Antibody interface swaps against MsrB

The target was peptide methionine sulfoxide reductase MsrB: MSEKAKTLEEWQQQLTPDQFYVCRLKGTEHPFSGKYYKVPDVAGIYHCVCCGAELFETSTQFEAGCGWPSFYQPIKANAVEEHEDNSHNMHRVEVVCAQCKAHLGHVFPDGPPPTGLRYCINSIAINFQEK

The starting antibody Fv, numbered sequentially along each chain, was: VH: EVQLLQSGAELVRPGALVKLSCKASGFTSDYFIFHWVKQRPEQGLEWFGWILLQVGFTIYDPKFQGKASITADTSSNTAYLQLSSLTSEDTAVYYCAGMDLEDGKIAYWGQGTSVTVSS VL: DVLMTQTPLSLPVSLGDQASISCRSSQSLVNDGGETQLEWYLQKPGQSPKLLIYKASNRFSGVPDRFSGSGSGTDFTLKISRVEAEDLGVYYCFQNSFGTNTFGGGTKLEIK

All structures and changes in binding described here were computed predictions, not measurements.

The first design paired H:Y31F in the heavy chain with L:F98R in the light chain, and predicted affinity decreased sharply. H:Tyr31 had rested on target Leu8, and L:Phe98 on target Thr28, Glu29, His30 and Pro31 (target residues carry no prefix). The variant could not be placed reliably. Arginine may have been a poor substitute for a flat ring against that loop, though the lost tyrosine hydroxyl could also have mattered.

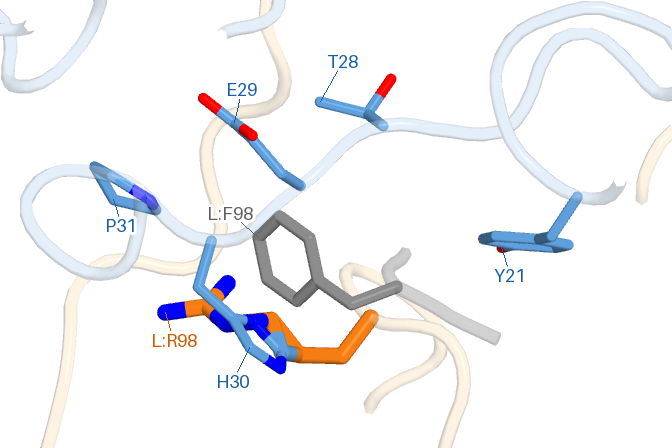
L:F98R beside target Tyr21 and Thr28 to Pro31, with the old side chain gray, the new one orange and target residues blue. Dashes in these pictures mark polar contacts in a single prediction; a bond that most other predictions lack is treated as absent in the text.

Combining H:V55R with L:G99D was computed to be strongly unfavorable. H:Val55 had touched Leu8 and Gln12 on a target helix, while the backbone of L:Gly99 had hydrogen-bonded to Tyr21. No dependable binding arrangement emerged. Both swaps put larger, charged groups at close contacts, where room or compensating partners may have been lacking.

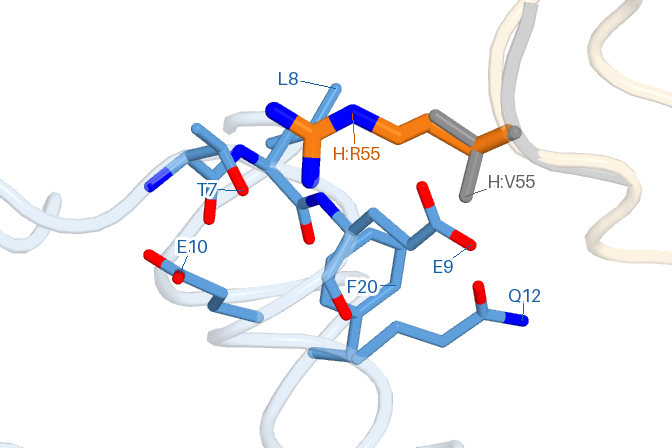
H:V55R laid onto the parent's pose, near target Leu8, Glu9, Gln12 and Phe20.

With L:G33A and L:E35D, predicted affinity was essentially unchanged, and the starting design remained the parent. L:Ala33 leaned against His106, replacing the glycine's backbone hydrogen bond to that residue. L:Asp35 kept the salt bridge to Arg92 but lost the packing of the longer glutamate. The pair seemed tolerable because position 33 stayed small and position 35 stayed acidic.

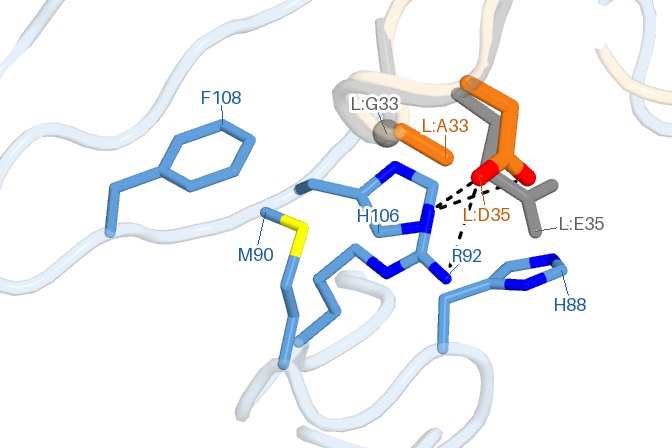
L:G33A and L:E35D with target His88, Met90, Arg92, His106 and Phe108.

The design carrying L:N31D and L:G99A was predicted to boost binding and became the parent. L:Asp31 lay against Thr28 as the asparagine had. L:Ala99 kept the backbone hydrogen bond to Tyr21 and added packing there, and the backbone of L:Phe98 also bonded to that tyrosine. Packing was lost between H:Ile59 and Tyr21, and from L:Tyr54 and L:Lys55 to His88. The new methyl group may have filled a small gap and steadied CDR-L3, but neither swap was tested alone.

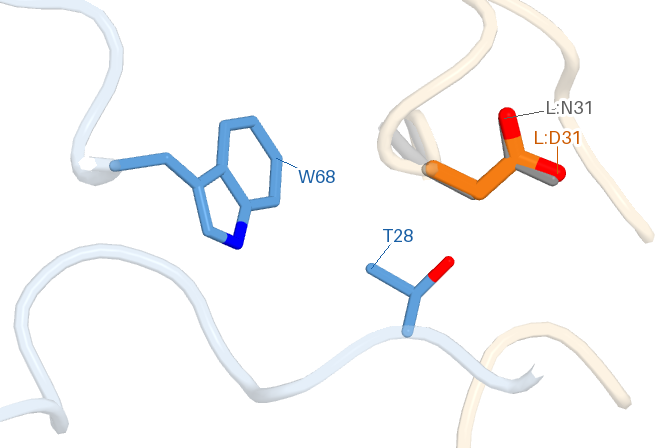
L:N31D with target Thr28 and Trp68.

H:F57Y together with L:D31F was predicted to destabilize the complex severely. In the parent, H:Phe57 sat among Gln12, Pro17, Phe20, Tyr21 and Leu25, a mostly nonpolar helical patch, and L:Asp31 met Thr28. The variant's position on the target was uncertain. A hydroxyl might have been costly to bury in that patch, or a phenyl ring might have crowded CDR-L1.

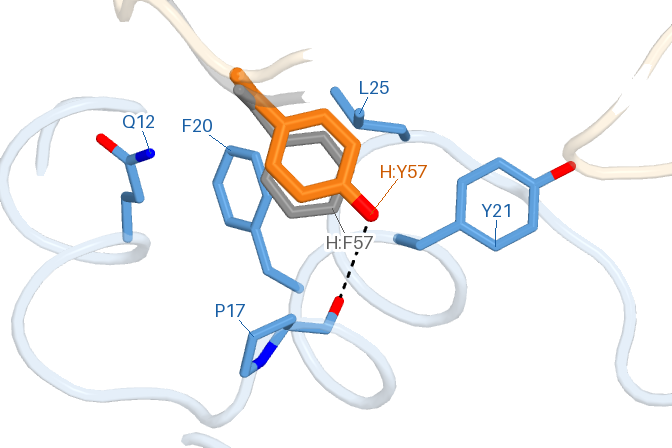
H:F57Y among target Gln12, Pro17, Phe20, Tyr21 and Leu25.

The neighboring swaps L:G33E and L:G34I decreased predicted affinity by a large margin. The glycines had offered a backbone hydrogen bond to His106 and a glancing contact with Phe108, respectively. L:Glu33 now bonded to Thr28, His106 and Asn122, and both new side chains met Trp68. However, L:Asp31 lost its packing against Thr28, L:Asp32 lost its backbone bond to it, and H:Trp50 no longer packed against Leu25. The loop appeared to have shifted, with new contacts that did not repay the old ones.

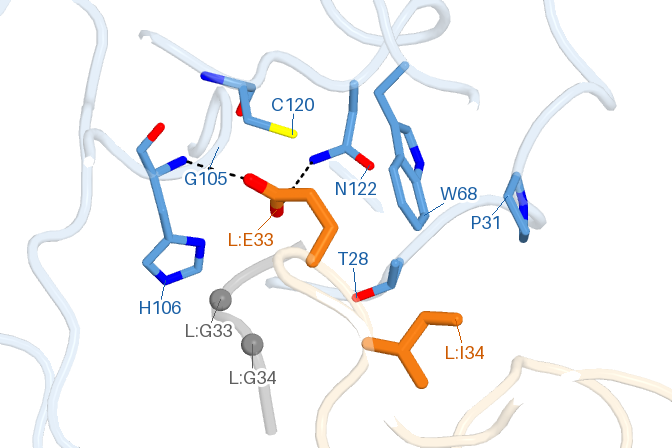
L:G33E and L:G34I near target Thr28, Trp68, Gly105, His106 and Asn122.

A design with H:V55A, H:G56D, H:F57K and L:G33N was computed to be highly unfavorable. The heavy-chain trio had covered the helical patch, with H:Val55 on Leu8, Glu9 and Gln12, H:Gly56 grazing Gln12, and H:Phe57 reaching across to Leu25. L:Gly33 had bonded to His106. No trustworthy structure resulted, but trading nonpolar surface in CDR-H2 for charges was a plausible cause.

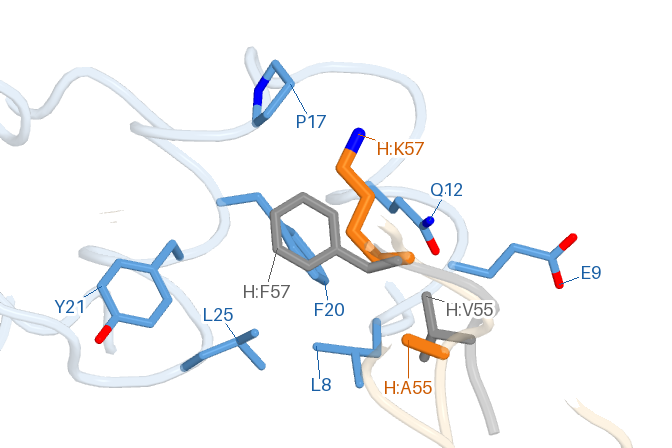
H:F57K and H:V55A against target Leu8, Gln12, Pro17, Phe20 and Leu25.

H:F57I, L:G33N, L:F98L and L:A99V were together predicted to diminish binding greatly. These swaps removed the rings facing the helical patch and the Thr28 to Pro31 loop, and enlarged the small residues beside His106 and Tyr21. The new contacts could not be assigned with confidence. Apart from asparagine, the replacements were all nonpolar, hinting that shape mattered as well as hydrophobicity.

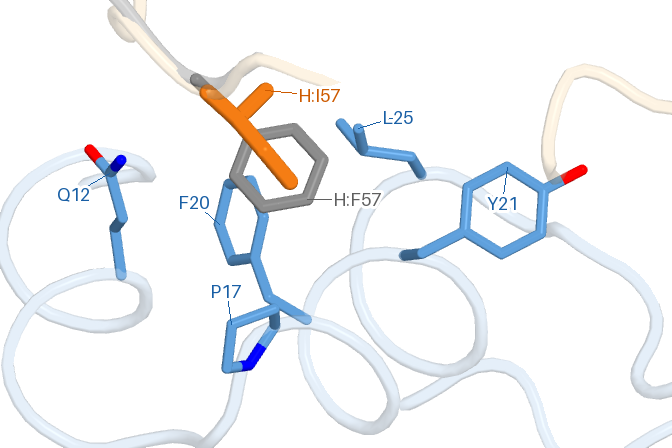
H:F57I laid onto the parent's pose, with target Gln12, Pro17, Phe20, Tyr21 and Leu25.

When H:V55H was paired with L:G33V, predicted affinity decreased steeply. H:Val55 had fitted against Leu8, Glu9 and Gln12, and L:Gly33 had brought its backbone up to His106. The prediction did not settle on a reliable complex. A polar ring may have fitted the helix poorly, or branched valine may have strained a turn that glycine made easily.

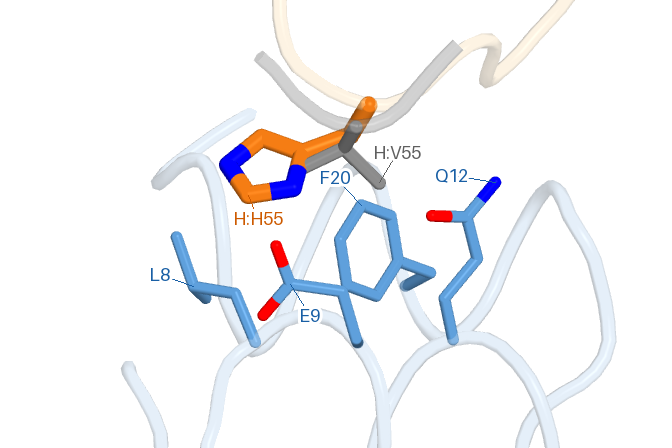
H:V55H beside target Leu8, Glu9, Gln12 and Phe20.

The combination of H:Y31W, L:D31L, L:D32S and L:E35W was predicted to destabilize the complex markedly. Besides enlarging the ring on Leu8, it stripped the acids from CDR-L1. L:Asp31 had touched Thr28, L:Asp32 had hydrogen-bonded to Thr28, His103, His106 and Asn122, and L:Glu35 had paired with Arg92. Without a credible model of the variant, disruption of this polar network remained only a likely explanation.

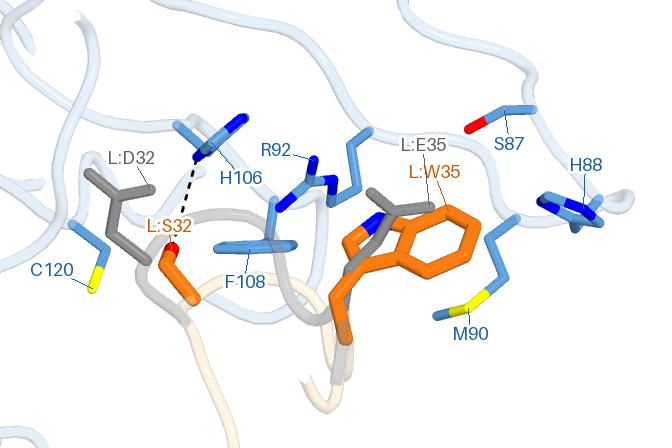
L:D32S and L:E35W with target Ser87, His88, Met90, Arg92 and His106.

Introducing H:G104K, L:D32E, L:S97T and L:F98Y increased predicted affinity, and this design became the parent. L:Glu32 kept hydrogen bonds to His103 and His106 and its backbone bond to Thr28. It gave up side-chain bonds to Thr28 and Asn122 but packed against Trp68, Gly105 and Asn122, suggesting that the longer acid filled the site better. L:Tyr98 reproduced the phenylalanine's contacts, while H:Lys104 and L:Thr97 only brushed the target. Elsewhere, L:Asn58 gained a hydrogen bond to Asn89, L:Asp31 now formed a salt bridge with Arg92, and L:Gly33 lost its bond to His106. No single swap could be credited.

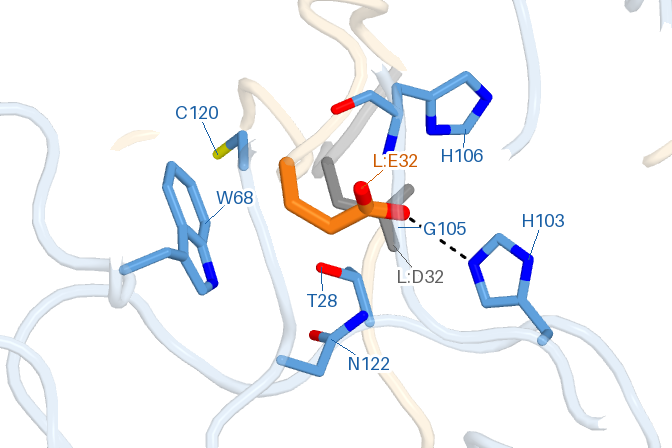
L:D32E among target Thr28, Trp68, His103, Gly105, His106 and Asn122.

H:F57V, L:E32H, L:S57K and L:Y98S were computed to be very unfavorable as a set. H:Val57 no longer reached Tyr21 or Leu25. L:Ser98 hydrogen-bonded to His30 but lost the ring's contacts with Thr28, Glu29 and Pro31. L:His32 packed broadly, extending to Cys120 and Ile121, yet lacked the negative charge and the His103 bond. L:Lys57 made no lasting contact where serine had skimmed Asn89. Reduced aromatic coverage and the missing acid probably outweighed the gains.

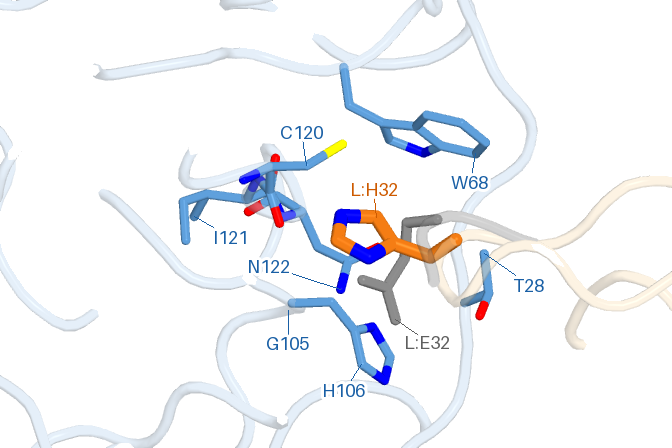
L:E32H with target Thr28, Trp68, His106, Cys120, Ile121 and Asn122.

Restoring starting residues through H:K104G, L:E32D, L:Y98F and L:A99G was predicted to diminish binding. L:Asp32 recovered its original hydrogen bonds but lost the packing against Trp68, Gly105 and Asn122. Tyr21 lost the alanine's packing, the backbone bond from light-chain position 98 and the faint lysine contact, although H:Ile59 returned to it. The result was consistent with useful close packing at both sites.

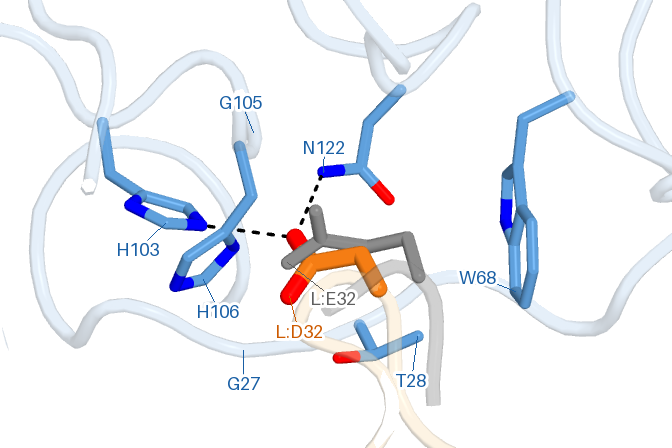
L:E32D near target Thr28, Trp68, His103, Gly105, His106 and Asn122.

The pair L:D31N and L:E32D was computed to be unfavorable. Neutral L:Asn31 still touched Thr28 but could not keep the salt bridge to Arg92, and L:Asp32 again lacked the Trp68 packing. L:Glu35 also lost a hydrogen bond to Ser87, and L:Asn58 its contacts with His88 and Asn89. This supported L:Asp31 and L:Glu32 as a pair without separating charge from reach.

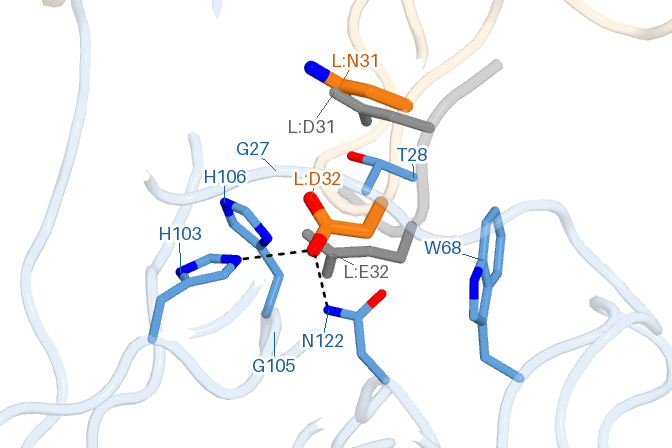
L:E32D and L:D31N with target Thr28, Trp68, His103, His106 and Asn122.

A design combining H:F57Y, L:D31N, L:G33A and L:N58R was predicted to destabilize the complex strongly. H:Tyr57 hydrogen-bonded to the backbone of Pro17 but lost Gln12 and Tyr21. L:Asn31 forfeited the Arg92 salt bridge, and L:Arg58 stayed against His88 without the bond to Asn89. L:Ala33 packed against His106, as it had when tolerated earlier, so suspicion fell more on the other swaps.

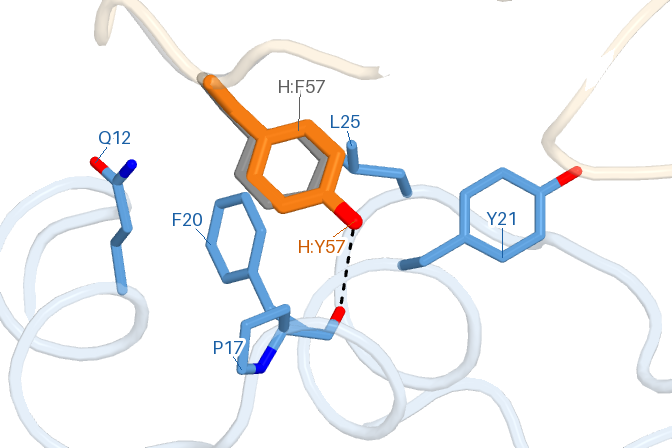
H:F57Y beside target Gln12, Pro17, Phe20, Tyr21 and Leu25.

The best design overall carried H:G104K, L:N31D, L:D32E, L:S97T, L:F98Y and L:G99A. Its interface was modelled with confidence, and its predicted affinity was far above that of the start. Its sequence was: VH: EVQLLQSGAELVRPGALVKLSCKASGFTSDYFIFHWVKQRPEQGLEWFGWILLQVGFTIYDPKFQGKASITADTSSNTAYLQLSSLTSEDTAVYYCAGMDLEDKKIAYWGQGTSVTVSS VL: DVLMTQTPLSLPVSLGDQASISCRSSQSLVDEGGETQLEWYLQKPGQSPKLLIYKASNRFSGVPDRFSGSGSGTDFTLKISRVEAEDLGVYYCFQNTYATNTFGGGTKLEIK

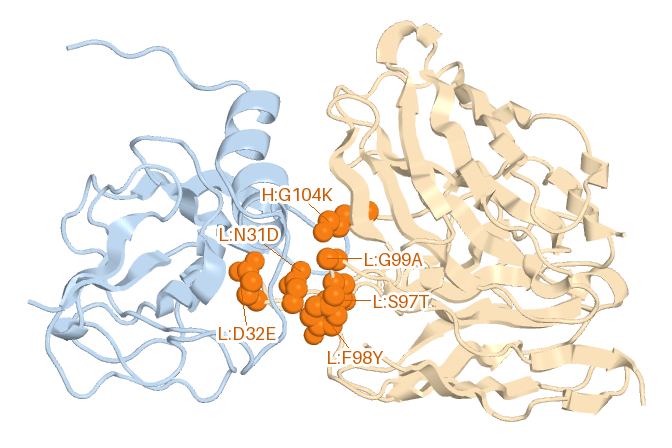
The whole final complex, with the target pale blue, the binder pale orange and side chains that differ from the start as orange spheres.

The predictions favored an acidic CDR-L1. L:Glu32 bonded to His103 and His106 while reaching Trp68, and L:Asp31 and L:Glu35 paired with Arg92, with aspartate apparently tolerated in place of L:Glu35. Nearby, L:Asn58 supplied a neutral hydrogen-bonding partner for Asn89. On the target's helices, the favored surface was nonpolar: compact H:Val55 by Leu8, H:Phe57 across Pro17, Phe20, Tyr21 and Leu25, and the unvaried H:Trp50 and H:Leu52 alongside. CDR-L3 fared best with an aromatic ring at position 98 along target Thr28 to Pro31, and L:Ala99 against Tyr21.

The predictions disfavored designs that replaced H:Val55 or H:Phe57, even with tyrosine at the latter, removed the ring at light-chain position 98, neutralized the CDR-L1 acids, or put anything larger than alanine at light-chain position 33. Because every design changed several residues, these preferences were inferred from combinations. The predicted gains came with mostly conservative swaps that added a little reach, packing or charge while preserving the aromatic contacts.